The starting design is a nanobody of 121 residues, modelled against a HigA2-like helix-turn-helix domain-containing protein from a Thiotrichaceae bacterium. Every effect on binding reported here comes from a computed interface score and every structure from a model; none is measured. Numbering is sequential along each chain as shown, not an antibody scheme.

Target sequence, possibly one domain of the full protein: MTTHQTKSSGNVFADLGIEDSANFKIRAELMMAIDQWVHSSRLKQKDAAEILGIKQSRVSDLVNGKIDKFTVDFLINLLALTEQKVELKIKAA

Starting nanobody: QVQLVESGGGLVQAGGSLRLSCTASGYTGRFNVMAWYRQAPGKERELVAAIYSIGLTVYADSVKGRFTISRDNTKNTVSLQMDSLKPEDTAVYYCNAVKINPDDEGSEDFWGQGTQVTVSS

The two are predicted to dock like this:
């Protein structure tokens, strides 16, 4: 791992040498997209929970960054209910 | 134009505490990540702590248990509570804010001018 220059855009997990940093980054970005949807729609957590088909406590976990309680698969399914699409881009390292 | 202003630096004896604060102006949205970096003389800038808009925090191993990062999304303010300070924590601390642009894969980084933290033995 290199630390010669600081990088932005969610690479903090890699910058710290955290195992599975790519998975963490993806989950964090998906959670932020759902959080932004809640915020931009001016939804209360209760109303967001109804649309997402989950309990309000799960919405609270999401907006409070409880990343260990979520999988990439689960988050992609939630995003579909916000009428957002996930596009996959794979680049050589 | 986005500007980040740090405050709270200073001189403190080892074992003491300081609280750094950074407020972003010129942007009404929520930054995806806000972070503190530090750079000691003759060393490269290193990440100290970061916090996501969703409250997820990460810390460098050297500061875990001693530093606490927090943010106020309504004011675009990030803070770093620094306890049990050691001389090794002496550095210029820089506030960083990141806006992720999913459509063009890029991100926009914004940096403060830095605030000096000096920990005397």

The nanobody sits mainly on the target's helices, with CDR2 at the center. Tyr52 lies against target Val12, Phe13, Ala28 and Met32. Ile54 reaches target Met31, Met32, Asp35 and Gly65, and its backbone hydrogen-bonds to that of Gly65. Leu56 covers target Phe13 and Ile67, while Val58, Ala50 and framework Leu47 line the surface around target Val12. At the edges, CDR1 Arg30 forms a salt bridge with target Asp35, and CDR3 Glu105 forms salt bridges with target Lys89 and Lys91. CDR3 residues Ser107 and Asp109 hydrogen-bond to target Ser8.

The first mutant carries Val33→Ile in CDR1 and Glu105→Asp in CDR3. Val33 has no lasting contact with the target, whereas Glu105 bridges target Lys89 and Lys91. The interaction made by this variant is predicted to keep roughly the strength of the starting design, which stays the best design so far. Ile33 grazes target Val12, Asp105 loses both lysines, and Arg30 no longer rests on target His39. Asp is shorter than Glu, which may explain the lost bridges; they appear to contribute little here.

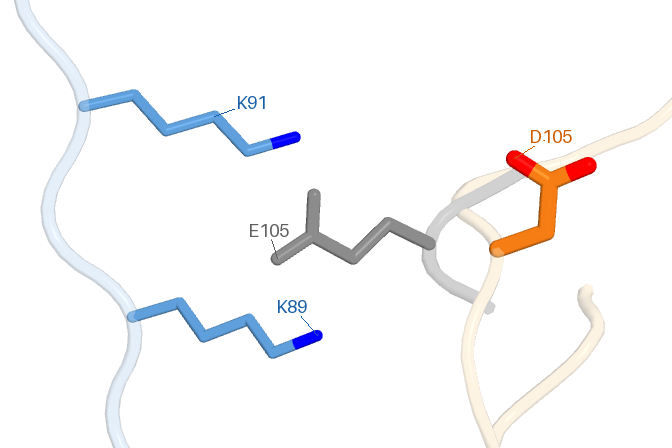
Close-up of Glu105→Asp, with the old side chain in gray, the new one in orange, and target Lys89 and Lys91 in blue. Throughout, dashed lines are the polar contacts of just the one model drawn; the discussion ignores those that don't recur across predictions.

The next mutant combines Arg30→Thr in CDR1 with Gly55→Ala in CDR2. Arg30 pairs with target Asp35 and lies on His39; Gly55 touches nothing on the target. The variant's modelled grip is about as tight as before, so neither mutation is carried forward. Thr30 and Ala55 both lack target contacts. Thr has no charge to offer Asp35, yet losing that salt bridge carries no clear predicted cost in this pair.

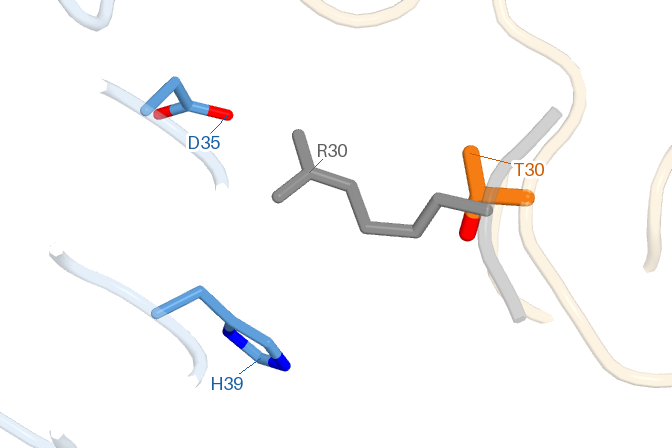
Close-up of Arg30→Thr beside target Asp35 and His39.

Ser53→Thr in CDR2 and Glu105→Tyr in CDR3 are tested together. Ser53 only brushes target Met32, and Glu105 holds the two lysines. The predicted effect on the binder's hold is a large loosening, and the best design so far is unchanged. The model does not place this variant reliably, so there are no new contacts to interpret, and the pair does not show which mutation is responsible.

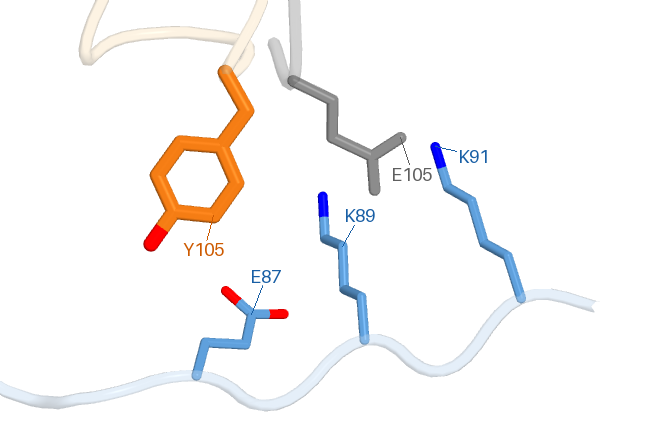
Close-up of Glu105→Tyr, with the variant laid onto the earlier design's pose, near target Glu87, Lys89 and Lys91.

Another mutant changes two central CDR2 residues, Tyr52→Arg and Ile54→Leu. Tyr52 covers target Val12, Phe13, Ala28 and Met32; Ile54 sits on Met31, Met32, Asp35 and Gly65. This variant is predicted to bind the target far worse, and the earlier design is kept. Its pose is too uncertain for contacts to be read. A charged Arg probably suits the largely nonpolar surface under position 52 poorly, but the contribution of Leu54 cannot be separated.

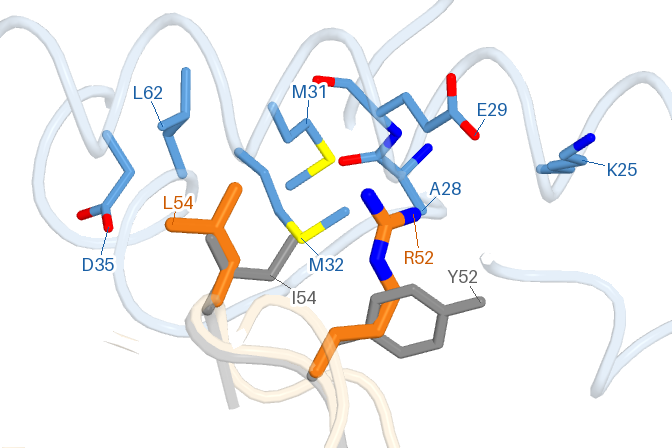
Close-up of Tyr52→Arg and Ile54→Leu, laid onto the earlier design's pose, among target residues including Ala28, Met31, Met32 and Asp35.

Val98→Leu and Glu105→Lys both fall in CDR3. Val98 lightly meets target Ser8, and Glu105 again bridges Lys89 and Lys91. Carrying these mutations, the binder is expected to attach with about equal firmness, and the best design so far stands. Neither new side chain keeps a lasting contact. Lys105 has the same charge as the target lysines, so it cannot restore the bridges; their loss again shows no clear penalty.

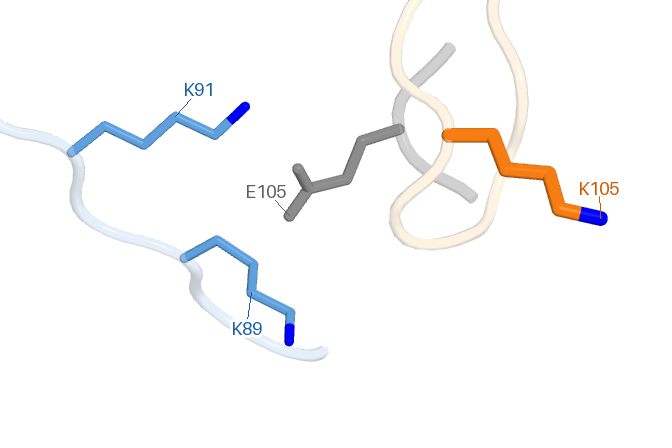
Close-up of Glu105→Lys near target Lys89 and Lys91.

Ile100→Ser joins Glu105→Thr, also in CDR3. Ile100 makes slight contact with target Glu29 and Met32, while Glu105 holds the lysines. The interaction made by this variant is predicted to lose strength, and the mutations are dropped. No dependable pose is available. Ser is smaller and more polar than Ile, so it may cover Met32 less well, though the partner mutation could also contribute.

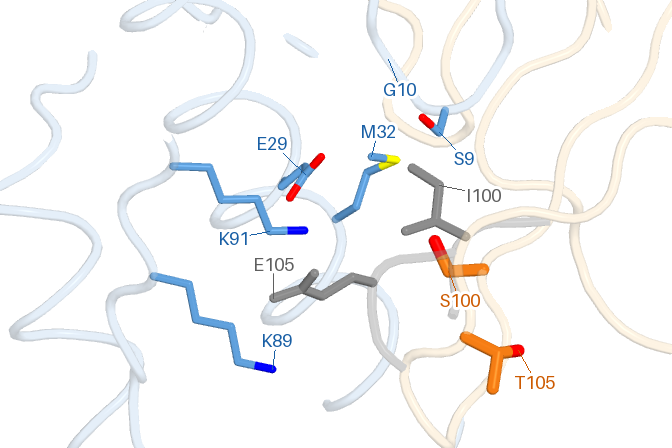
Close-up of Ile100→Ser and Glu105→Thr, laid onto the earlier design's pose, near target residues including Glu29, Met32, Lys89 and Lys91.

Tyr52→Phe in CDR2 is paired with Val98→Gln in CDR3. Tyr52 lies on target Val12, Phe13, Ala28 and Met32; Val98 grazes Ser8. The variant's computed grip is much tighter than before, and Phe52 and Gln98 are both carried forward in the new best design. Phe52 keeps all four of Tyr52's contacts, Gln98 lightly meets target Gly10 and Val12, and Asp109 loosens from Ser8. Phe lacks Tyr's hydroxyl and so may suit this nonpolar patch better, but the gain belongs to the pair.

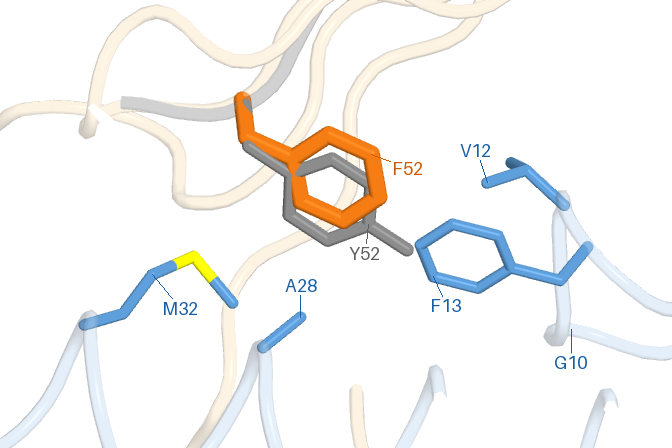
Close-up of Tyr52→Phe over target Val12, Phe13, Ala28 and Met32, with Gly10 nearby.

From this new background, Phe52→Tyr is combined with Gln98→Gly. Phe52 covers the same four-residue patch, and Gln98 makes its light contacts with target Gly10 and Val12. The predicted effect on the binder's hold is much looser, so Phe52 and Gln98 remain. The variant's placement is unreliable. The result agrees with a preference for Phe at 52, although Gly98 also removes a whole side chain.

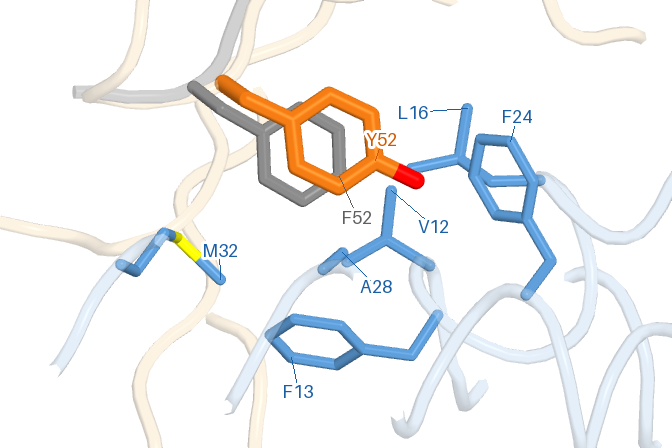
Close-up of Phe52→Tyr among target residues including Val12, Phe13, Ala28 and Met32.

Gln98→Val is then tried with Glu105→Asp. Gln98 skims target Gly10 and Val12, and Glu105 now bridges Lys89 alone. This variant is predicted to bind the target worse, and the best design so far is retained. Val98 has no lasting contact, whereas Asp105 preserves the Lys89 bridge and lies against that residue. The loss therefore points toward position 98, where Val lacks Gln's polar group and length.

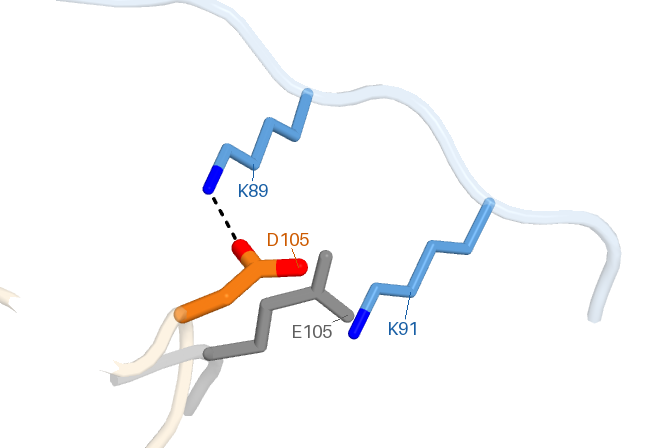
Close-up of Glu105→Asp beside target Lys89 and Lys91.

Tyr59→Trp in CDR2 accompanies another Glu105→Asp. Tyr59 lightly touches target Leu16, and Glu105 bridges Lys89. With these mutations, the binder is expected to attach with about equal firmness, and neither is adopted. Trp59 keeps the slight touch on Leu16. Asp105 contacts both lysines, switches its salt bridge to Lys91 and adds a hydrogen bond from its own backbone to that residue. This rearrangement of charged contacts brings no clear predicted gain.

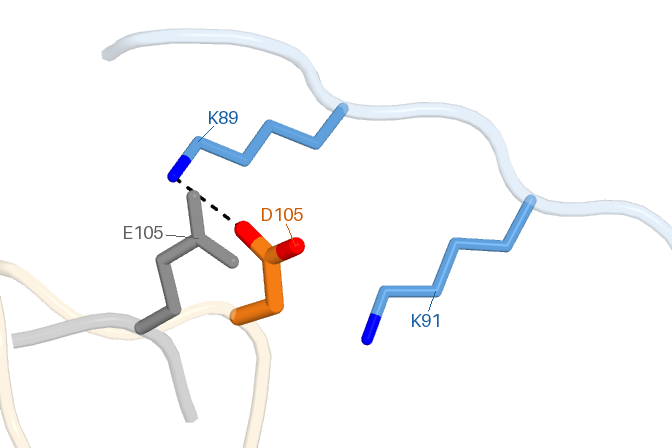
Close-up of Glu105→Asp, showing target Lys89 and Lys91.

Two CDR2 mutations follow, Leu56→Tyr and Tyr59→Trp. Leu56 covers target Phe13 and Ile67; Tyr59 brushes Leu16. The interaction made by this variant is predicted to lose much of its strength, and the best design so far does not change. Tyr56 still rests on Phe13 and Ile67, and Trp59 still brushes Leu16, so the contacts do not explain the loss. Since Trp59 shows little effect in the preceding pair, suspicion falls on Tyr56.

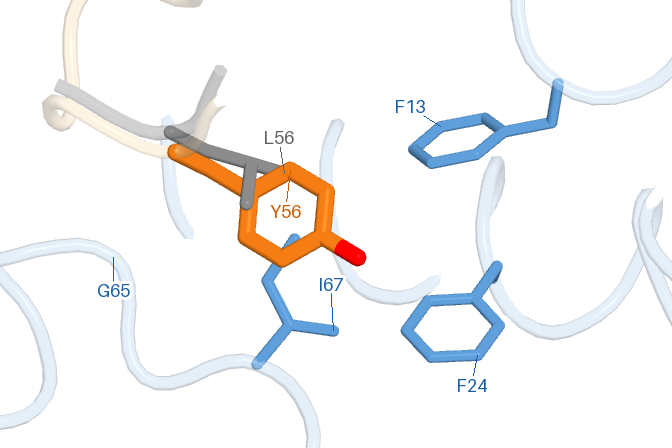
Close-up of Leu56→Tyr near target Phe13, Phe24, Gly65 and Ile67.

In CDR3, Asn101→Asp is joined by Glu108→Tyr. Neither original residue has a lasting target contact. The variant's modelled grip is no clearer in either direction than before, and both mutations are left out. Asp101 remains free of the target, but Tyr108 settles on target Gln5 and Lys7. Asp109 gains a backbone-to-backbone hydrogen bond with Thr6 and contact with Ser8, while Phe110 reaches Gln5. These additional contacts near the target's N-terminus bring no clear predicted benefit.

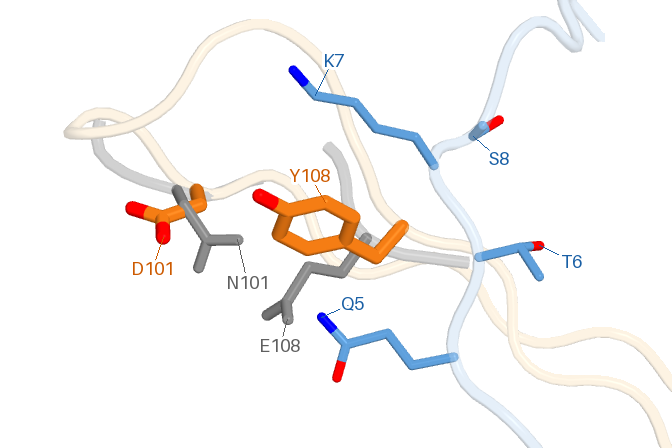
Close-up of Asn101→Asp and Glu108→Tyr near target Gln5, Thr6, Lys7 and Ser8.

Ile54→Phe and Leu56→Ser alter the center of CDR2. Ile54 holds target Met31, Met32, Asp35 and Gly65, including the backbone pairing with Gly65; Leu56 covers Phe13 and Ile67. The predicted hold on the target is far looser, and both mutations are rejected. Phe54 keeps only Met32 and Asp35. Ser56 leaves its nonpolar partners for Gly65, where its side chain hydrogen-bonds to the backbone, and Arg45 moves onto Lys7. The small, polar Ser probably cannot replace Leu's nonpolar cover, but both positions lose contacts.

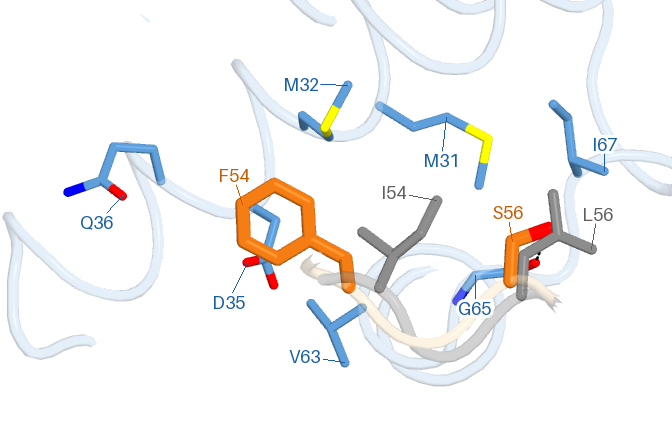
Close-up of Ile54→Phe and Leu56→Ser among target residues including Met31, Met32, Asp35, Gly65 and Ile67.

Leu56→Thr is tested with Gln98→Asn. Leu56 lies over target Phe13 and Ile67, and Gln98 lightly meets Gly10 and Val12. This variant is predicted to bind the target far worse, leaving the best design so far in place. Its pose cannot be trusted. Thr is smaller and more polar than Leu, a plausible handicap against Phe13 and Ile67, though the shorter Asn98 may share the blame.

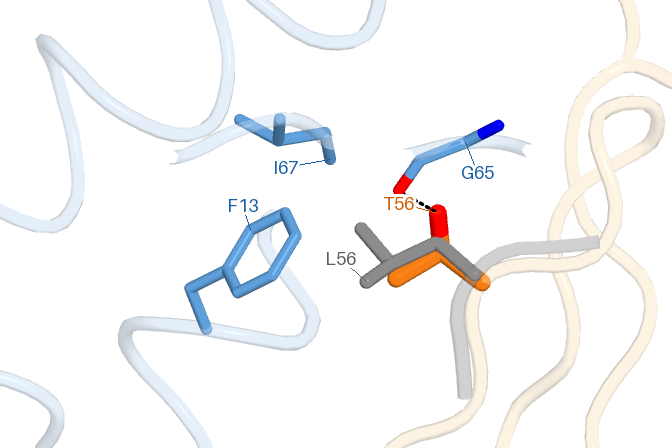
Close-up of Leu56→Thr near target Phe13, Gly65 and Ile67.

Val33→Ile returns, now with Asp109→Asn in CDR3. Val33 grazes target Val12, and Asp109 grazes Ser8. Carrying both mutations, the binder is expected to attach more firmly, a plain gain, so Ile33 and Asn109 join Phe52 and Gln98 in the new best design. Neither new side chain has a lasting target contact. The listed contacts therefore do not explain the improvement, and the pair does not reveal its source.

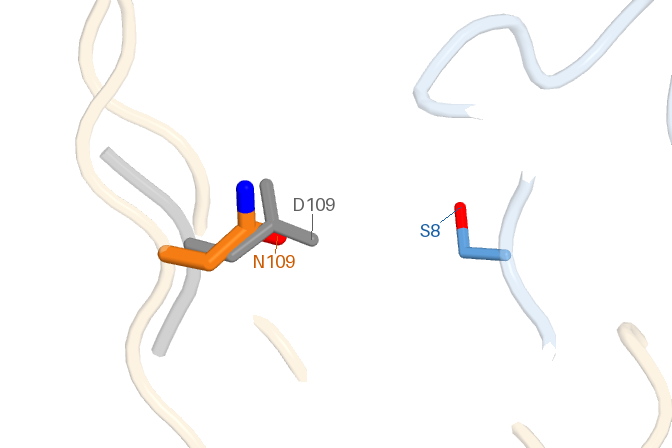
Close-up of Asp109→Asn beside target Ser8.

Arg30→Asn in CDR1 is combined with Ile54→Asn in CDR2. Arg30 bridges target Asp35; Ile54 holds Met31, Met32, Asp35 and Gly65 and pairs with the Gly65 backbone. The interaction made by this variant is predicted to lose strength, and the best design so far stands. Asn30 makes no lasting contact. Asn54 keeps Met32 and Asp35 but loses Met31, Gly65 and the backbone hydrogen bond. A polar Asn probably suits the methionines less well than Ile, and losing Arg30 showed no clear cost earlier.

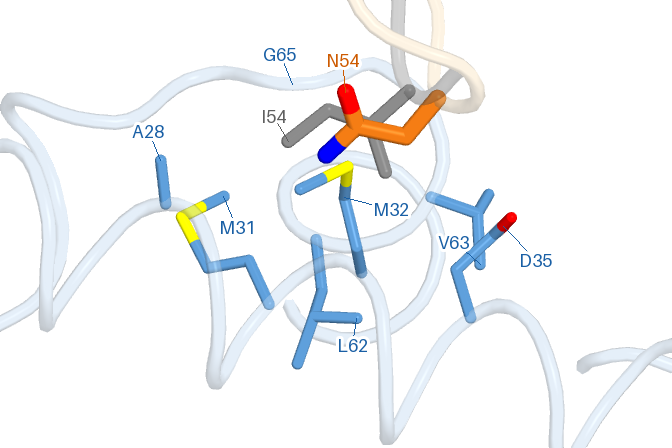
Close-up of Ile54→Asn among target residues including Met31, Met32, Asp35 and Gly65.

Ile54→Phe is tried again, now with Tyr59→Phe. Ile54 has the same contacts and backbone pairing, and Tyr59 touches Leu16 lightly. The variant's predicted grip is far looser than before, and neither mutation is kept. Phe54 still reaches Met31, Met32, Asp35 and Gly65 and adds Ala28, but the backbone hydrogen bond with Gly65 is no longer seen. Phe59 keeps the light touch on Leu16. The bulkier Phe54 may disturb that backbone pairing, although the two mutations are not separated.

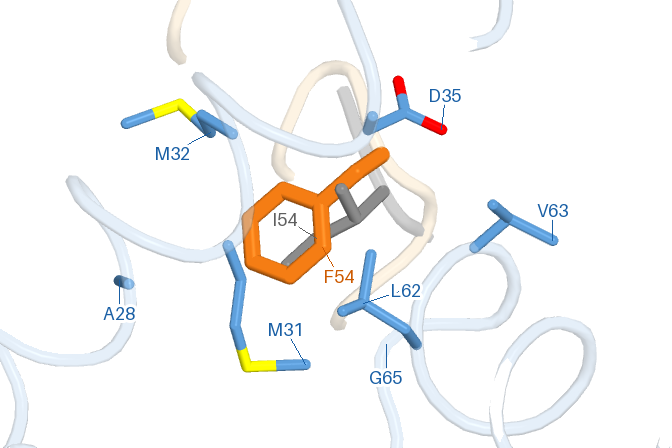
Close-up of Ile54→Phe among target residues including Ala28, Met31, Met32, Asp35 and Gly65.

The best design overall carries Val33→Ile, Tyr52→Phe, Val98→Gln and Asp109→Asn. It is predicted to bind far better than the starting design, with moderate confidence in its modelled interface.

Final nanobody: QVQLVESGGGLVQAGGSLRLSCTASGYTGRFNIMAWYRQAPGKERELVAAIFSIGLTVYADSVKGRFTISRDNTKNTVSLQMDSLKPEDTAVYYCNAQKINPDDEGSENFWGQGTQVTVSS

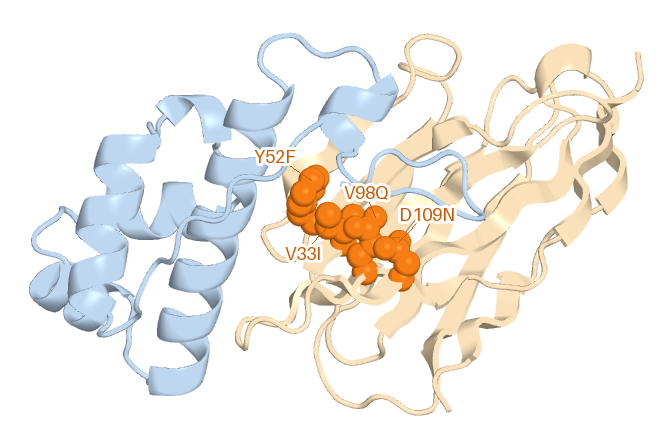
The whole final complex, with the target in pale blue, the binder in pale orange, and the side chains that differ from the start as orange spheres.

The predictions favor a binder that presents a nonpolar CDR2 to the target's helices. Position 52 needs a flat, nonpolar aromatic over Val12, Phe13, Ala28 and Met32: Phe is preferred, while Tyr and especially Arg look less suitable, though each was tested with a partner. Position 54 favors Ile, which combines contact with Met31 and Met32 and backbone pairing with Gly65. Leu, Phe and Asn all appear in weaker variants, so nonpolar character alone does not seem sufficient. Position 56 favors Leu over Phe13 and Ile67; Tyr, Ser and Thr all accompany large predicted losses.

Around this core, Asn32, Leu47, Ala50 and Val58 make supporting contacts but are untested. In CDR3, Gln98 looks preferable to Val in the improved background, and Ile100 seems worth keeping, although Ser100 was tested only alongside another change. Ile33 and Asn109 are favored as a pair, without a contact-based explanation.

The charged edge appears more forgiving. Replacing Arg30 with Thr, or Glu105 with Asp or Lys, can leave predicted binding about the same, but Tyr or Thr at 105 occurs in weaker pairs, so not every substitution there is safe. Extra contacts near the target's N-terminus also bring no clear gain. The predictions therefore favor protecting the nonpolar center and the Gly65 backbone pairing before adding salt bridges or contacts at the rim.